# Editing a nanobody against bacterial acylphosphatase

The target is a bacterial acylphosphatase, a small enzyme that hydrolyzes acyl phosphates.

Target sequence: MIAKKIRVFGRVQGIFFRHSSKIKANELGIRGYAQNREDGSVEIFVQGEDEAIENFVAWARKGPDSAEVKDIKIETIESEKKFNDFYIL

Starting nanobody (VHH): QVQLVESGGGLVQAGGSLRLSCAASGSVSRINDMGWYRQAPGKERELVAAINGRRGSAYYADSVKGRFTISRDNAKNTVYLQMNSLKPEDTAVYYCAADLDYDDPIYWGQGTQVTVSS

Co-folded model of the target and the binder:
């Protein structure tokens, strides 16, 4: 199990990115959260199996059809927190 | 909790116009994403237009660009969808949707039918 913190930039807020992230995370068996940030980005924290996380990241580079992701920043996290679900914050 | 109430649907001839309204009540200060989805018979629900409550920026699906305009009156917590140059392909049930900070479920209105006759 690994964890990653993802920040997506572009036209990403106001188009239900967080909801789409929850749907995708549930499909992949991923826990964590998605949060709109004050700078206009969406922060996504994901923890799960290595392959599931890599599949989620591949999806997040484009996001839902409504999104226009212009940049993505990814950090591998050594996290002791374990989430029971995927939350919208 | 948030309640969303749509109005403005109906039957219109191709080329015509309709204006949809969605009034939000309840915990409205936490609403961030608002918009309109539509679902035609036998098809998946698709996002048509959306507006960010804090930034005011708007998104439109390619199929409606130049014809539909979304706007938001924050004082009334109401979102509008002005639909011009309607085509039979726009026929669907239109749903208002809202996504709140710190709340898991997306909120949906009851839906309003839009039927565009040729």
């Amino acid at each position: 199990m690994i964890a990653k913190k993802i920040r997506v930039f572009g036209r990403v807020q106001g188009i239900f990115f967080r909801h789409s992230s929850k749907i995708k995370a549930n499909e992949l068996g991923i826990r964590g959260y998605a949060q709109n940030r004050e700078d206009g980005s969406v922060e996504i924290f994901v923890q799960g199996e290595d392959e599931a996380i890599e599949n989620f990241v591949a999806w997040a580079r484009k996001g839902p059809d409504s999104a226009e992701v212009k940049d993505i920043k990814i950090e591998t996290i050594e996290s002791e927190k374990k989430f029971n679900d995927f939350y919208i914050l | 909790q948030v309640q969303l109430v749509e109005s403005g649907g109906g039957l219109v001839q191709a080329g015509g116009s309709l204006r949809l309204s969605c009034a939000a009540s309840g915990s409205v200060s936490r609403i961030n994403d608002m918009g309109w989805y539509r679902q035609a018979p036998g098809k998946e629900r698709e996002l048509v237009a959306a507006i960010n409550g804090r930034r005011g920026s708007a998104y439109y699906a390619d199929s409606v660009k130049g014809r539909f305009t979304i706007s938001r009156d924050n004082a009334k917590n109401t979102v509008y969808l002005q639909m011009n140059s309607l085509k039979p392909e726009d026929t669907a049930v239109y749903y208002c949707a809202a996504d709140l900070d710190y709340d898991d479920p997306i909120y949906w209105g009851q839906g309003t039918q839009v039927t565009v006759s040729s």

The site centers on the target's Q13–F16 loop and the following helix, which carries R18, H19 and K22. Target R11, E38, D65, S66, I88 and L89 lie around it. Numbering is sequential along each chain, not Kabat or IMGT.

All structures and outcomes here are computed predictions, not experimental measurements. Each mutant is built on the baseline, the best design up to that point, and compared with it.

## D33Y

D33Y ranks lower than the starting design. In CDR1, D33 rests against target G14 and F16 and hydrogen-bonds to their backbone. Tyrosine is probably too bulky to take the carboxylate's place, and the mutant cannot be docked reliably.

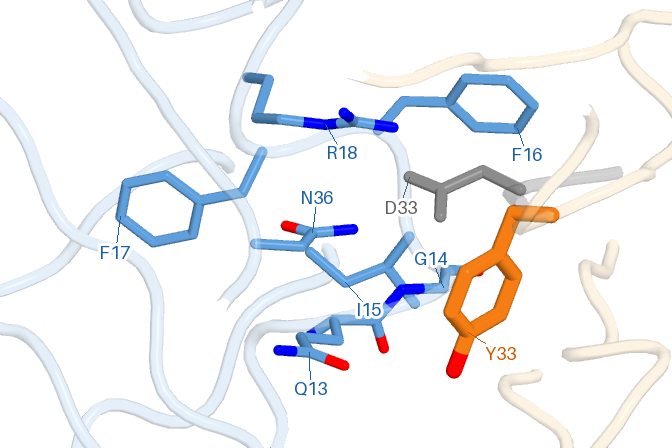
D33Y overlaid on the baseline pose near target G14 and F16, with the old side chain gray, the new one orange and target residues blue. Here and below, any dashes link polar atoms that lie close in one sampled model; the text goes by what most predictions agree on, which may be fewer bonds.

## A98S/D99N

This CDR3 pair is predicted to be damaging. In the baseline, D99 lies against target F16 and A98 grazes it. Both edits are chemically modest, yet the binding mode becomes uncertain, and the contacts do not show why.

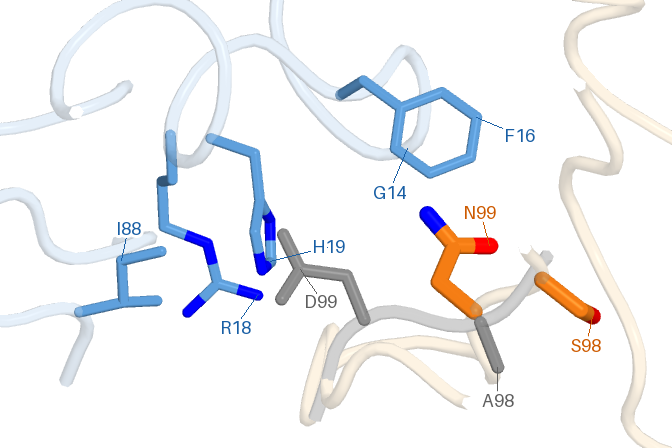
A98S/D99N near target F16, R18 and H19.

## D33I/Y59T

D33I/Y59T ranks lower, with no dependable placement on the target. The isoleucine side chain cannot make D33's hydrogen bonds, while threonine removes the CDR2 ring that covers target R11, I15 and S66. Either loss could be responsible.

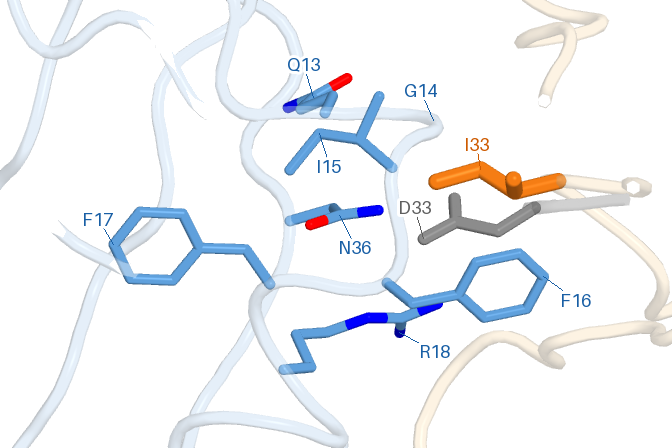
D33I superimposed on the baseline pose beside target G14, I15 and F16.

## N52A/D101G

These edits are predicted to impair binding. N52 in CDR2 sits against target G14, and D101 in CDR3 forms a salt bridge with target R18. Trimming both removes polar groups from the interface, and no convincing complex emerges.

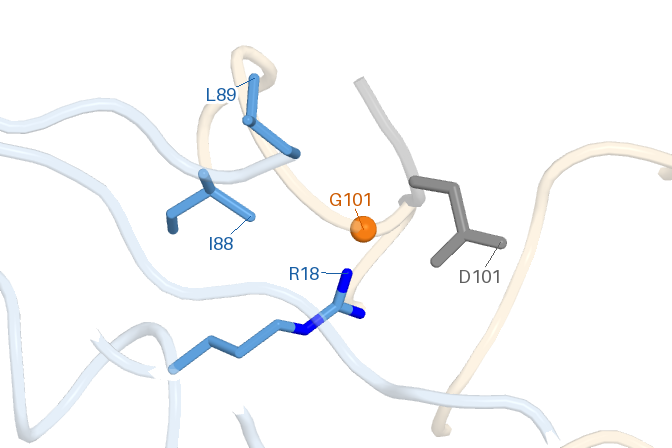
D101G overlaid on the baseline pose near target R18, I88 and L89.

## D104S/P105N

D104S/P105N is predicted to be advantageous and becomes the baseline. In CDR3, D104 forms a salt bridge with target K22 but also sits near the negatively charged target D85. Serine gives up that bridge while still contacting K22 and hydrogen-bonding to the target's I88 backbone.

Relief of charge repulsion may outweigh the lost bridge. Neither P105 nor N105 makes consistent contact here, but removing proline could also help by freeing the loop.

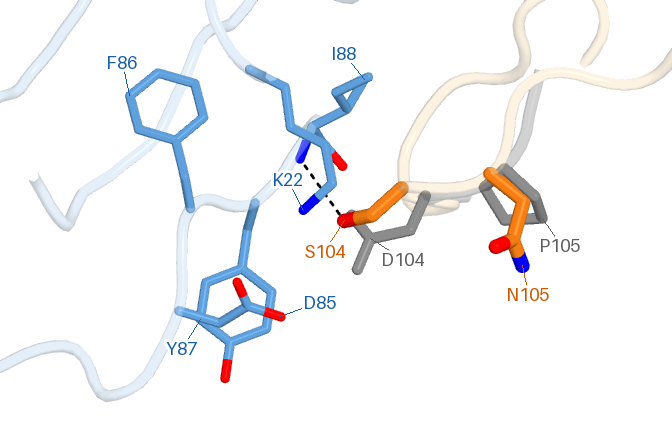
D104S/P105N with target K22, D85 and I88.

## M34L/N52D

This mutant ranks higher and is carried forward. CDR1 position 34 only brushes target F16 as either residue, and D52 makes lighter contact than N52's with target G14, while also grazing Q13. Elsewhere, binder D33 gains a hydrogen bond to the target's I15 backbone, and binder R55 loses one to the E38 backbone. Better seating of D33 may explain the gain, though neither edit can be credited alone.

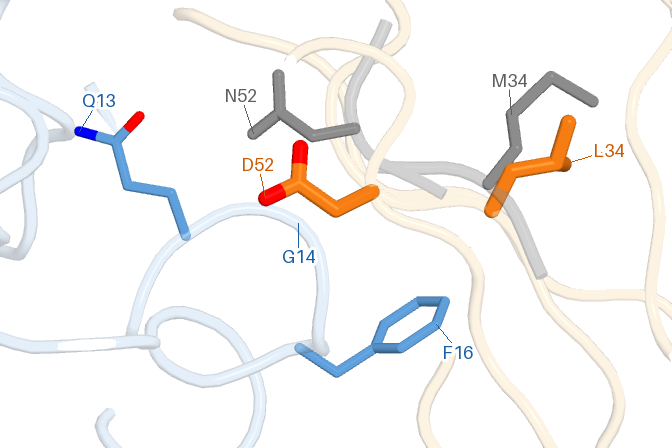
M34L/N52D beside target Q13, G14 and F16.

## L34V/Y102N

L34V/Y102N is predicted to be tolerated, ranking about level, so the baseline stays. Valine keeps the faint contact with target F16, and asparagine in CDR3 lies against target L89 as tyrosine does. That contact apparently needs no aromatic ring.

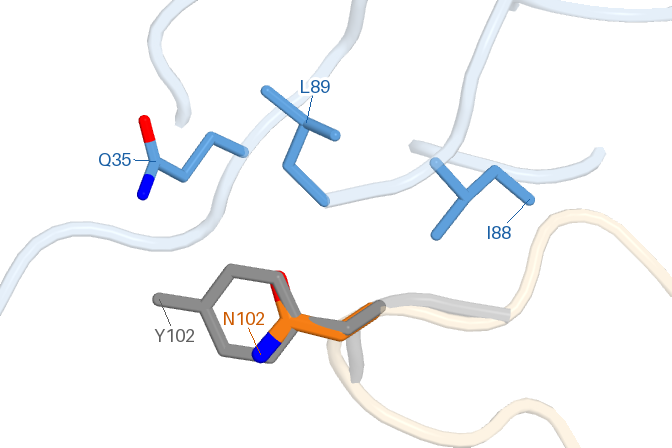
Y102N near target Q35, I88 and L89.

## L34V/A58T

The ranking is essentially unchanged, and the pair is not kept. V34 again skims target F16, and CDR2 position 58 just reaches target R11 as either alanine or threonine. Such marginal contacts seem to leave room for conservative changes.

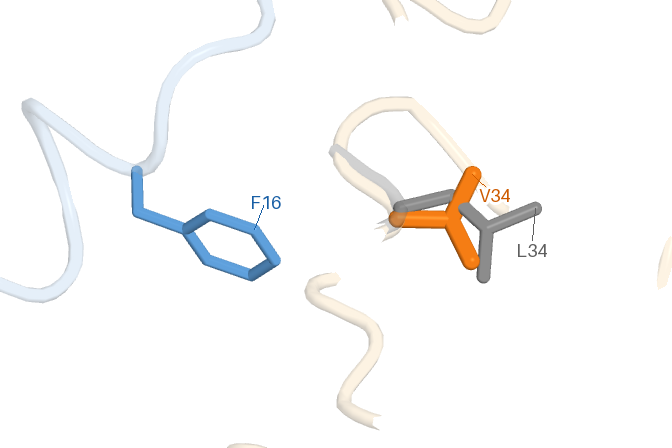
L34V next to target F16.

## D33Y on the updated baseline

Here D33Y is predicted to be severely damaging. D33 now hydrogen-bonds to the backbone of target I15 and F16 and forms a salt bridge with target R18. Tyrosine removes the charge and adds bulk, and again no reliable pose results. As a lone edit, it ties the loss directly to position 33.

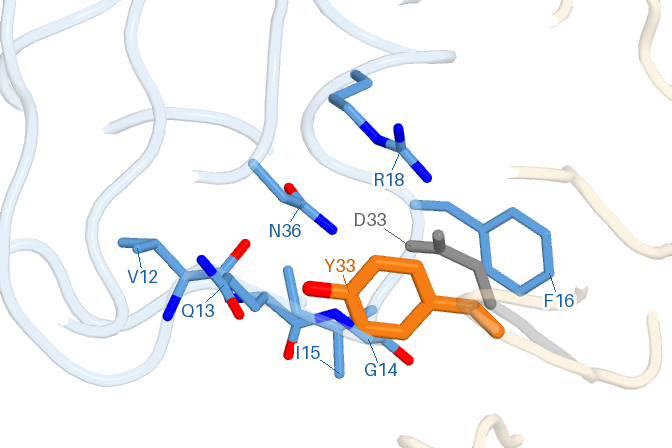
D33Y laid onto the updated baseline pose near target G14, I15, F16 and R18.

## S57N/Y59V

This CDR2 pair ranks far lower. Position 57 has no persistent contact before or after. Y59 contacts target I15 and S66, whereas valine contacts I15 and R11.

Binder S104 picks up contact with target K22 but loses its I88 hydrogen bond, and binder D33 loses its bond to I15 and its bridge to R18. The smaller side chain at 59 may let the whole nanobody shift.

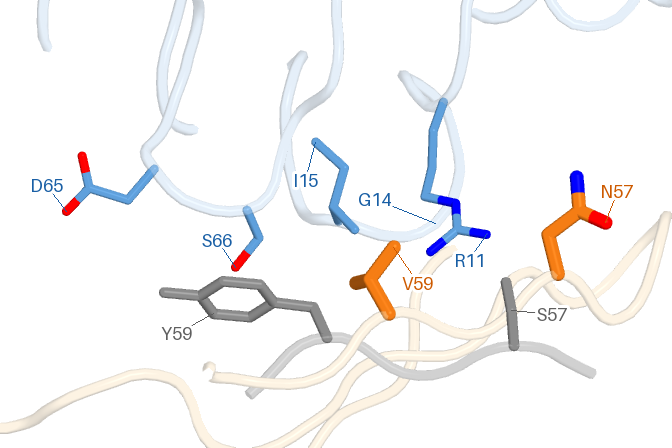
S57N/Y59V with target R11, I15 and S66.

## D99G

D99G is predicted to improve binding and becomes the baseline. Aspartate presses against target F16, while glycine only grazes F16 and H19. Binder S104 gains contact with target K22, and binder A50 loses contact with F16.

Dropping a carboxylate beside a hydrophobic ring may help, as may a more flexible CDR3. The earlier A98S/D99N also removes the charge yet ranks lower, so size or flexibility may matter, although A98S clouds that comparison.

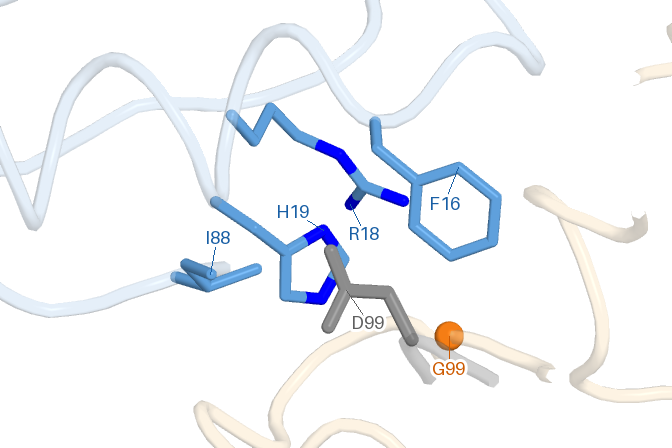
D99G near target F16, R18 and H19.

## N32D/G53V

N32D/G53V ranks lower. In CDR1, N32 lightly touches target G14, R18 and N36, whereas aspartate forms a salt bridge with R18 and a hydrogen bond with N36. CDR2 position 53 stays without regular contact.

The backbone of binder L100 also gains a bond to R18, but binder D101 loses its R18 bridge and binder Y102 leaves target L89. The new contacts may come at the expense of CDR3's fit, or valine may strain CDR2.

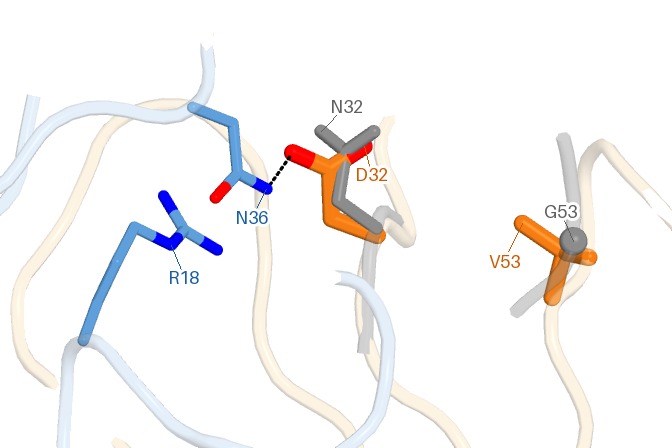
N32D/G53V with target R18 and N36.

## Y59T/D101Y

This pair is predicted to impair binding substantially. Y59 spans target R11, D65 and S66, while threonine contacts I15 and S66. Y101 drops out of steady contact, forfeiting D101's salt bridge with target R18. A new hydrogen bond from the binder's A58 backbone to target R11 apparently cannot compensate.

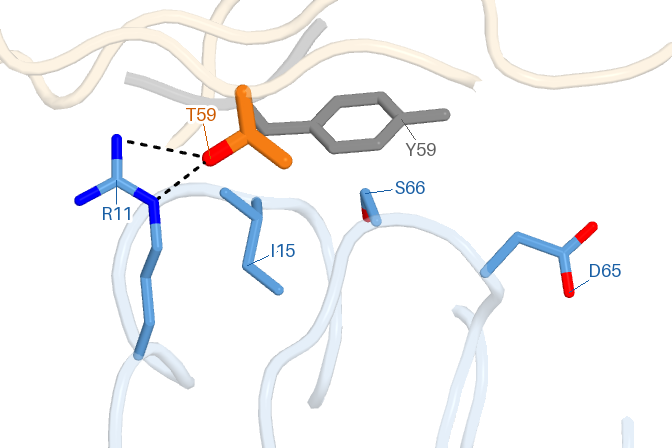
Y59T among target R11, I15, D65 and S66.

## Y59N/I106T

Y59N/I106T ranks far lower, and its position on the target is uncertain. Asparagine lacks Y59's broad surface, and threonine puts a smaller, polar group where CDR3's I106 meets target F16 and H19. Both plausibly weaken the packing.

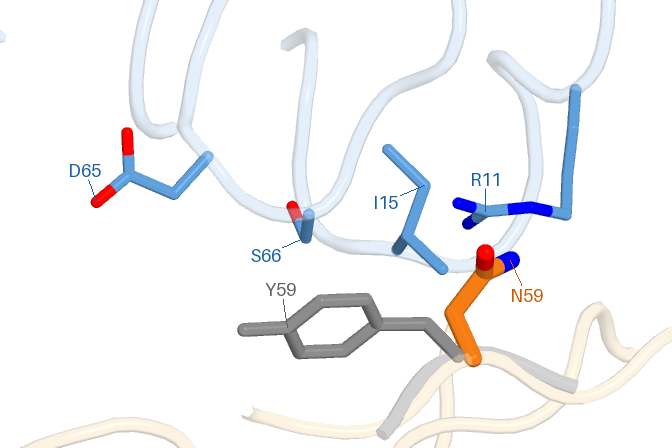
Y59N overlaid on the baseline pose near target R11, D65 and S66.

## Y59E/N105Q

These edits are predicted to be strongly damaging, leaving no trustworthy pose. Glutamate could in principle pair with target R11, but it removes the ring and brings negative charge near target D65 and E68. N105 only brushes target H19, so Y59E is the likelier cause, though it is not isolated.

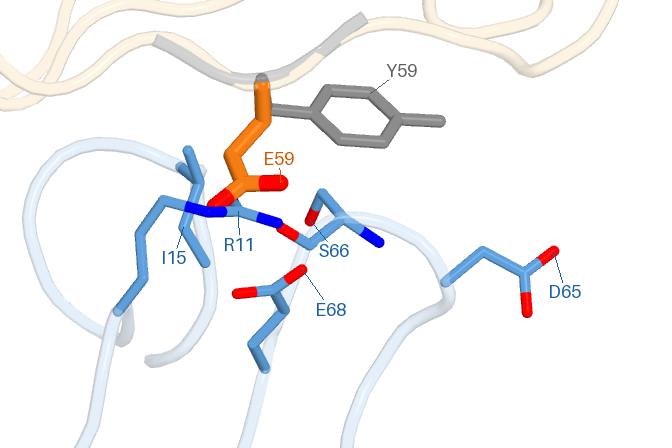
Y59E superimposed on the baseline pose near target R11, D65, S66 and E68.

## N32D/A58I

N32D/A58I ranks lower. D32 again forms a salt bridge with target R18, and I58 grazes target R11 just as alanine does. The contacts do not explain the drop, but both mutants containing N32D show that an added salt bridge need not raise the ranking.

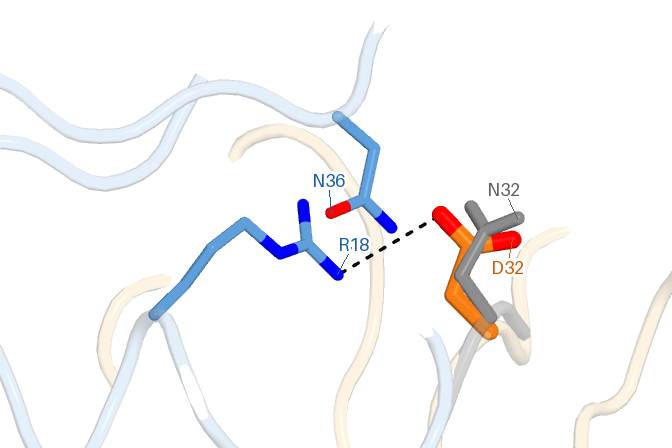
N32D beside target R18 and N36.

## N32V/G35D

This CDR1 pair ranks far lower and cannot be placed with confidence. Valine removes a polar group near target R18 and N36. G35 just touches target F16, so aspartate there probably crowds the ring and buries a charge.

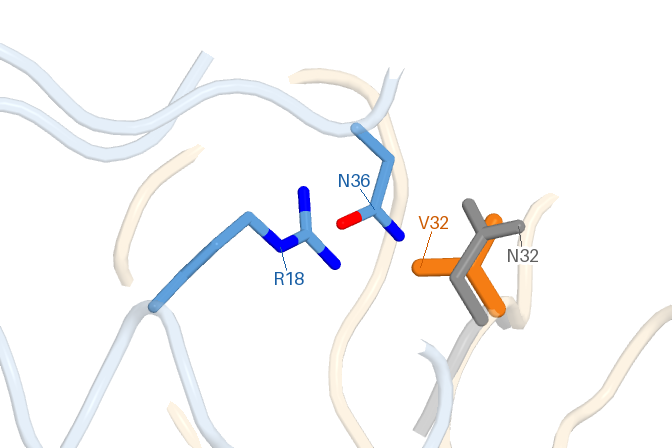
N32V laid onto the baseline pose near target R18 and N36.

## The final design

The best design is M34L/N52D/D99G/D104S/P105N. It ranks far higher than the start, and its predicted interface is moderately confident.

Final sequence: QVQLVESGGGLVQAGGSLRLSCAASGSVSRINDLGWYRQAPGKERELVAAIDGRRGSAYYADSVKGRFTISRDNAKNTVYLQMNSLKPEDTAVYYCAAGLDYDSNIYWGQGTQVTVSS

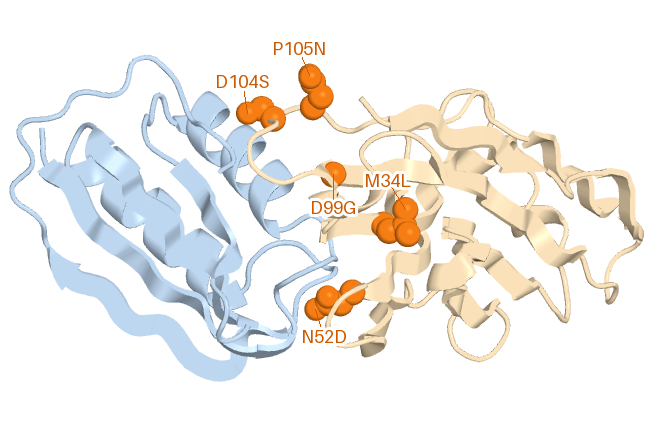
The final complex, with the target pale blue, the binder pale orange and the side chains changed from the start as orange spheres.

## What the predictions favor

The predictions favor a largely hydrophobic pocket for target F16, lined by framework Y37 and L47 and CDR3 A97 and I106, with glycine at binder positions 35 and 99. Alongside it, binder D33 supplies a compact carboxylate for the target's G14–F16 backbone and R18. Its importance has the most direct support.

Binder D101 also pairs with R18, and Y59 provides an aromatic surface across target R11, D65 and S66. Every mutant replacing either ranks lower, though always with a second edit present. The favored designs also have a small, neutral hydrogen-bonding residue at 104, near the target's I88 backbone and D85. Binder positions 34 and 102 appear more permissive.

The predictions argue against bulk at binder position 33, smaller side chains at 59, added polarity around target F16, and an extra acid at binder position 32.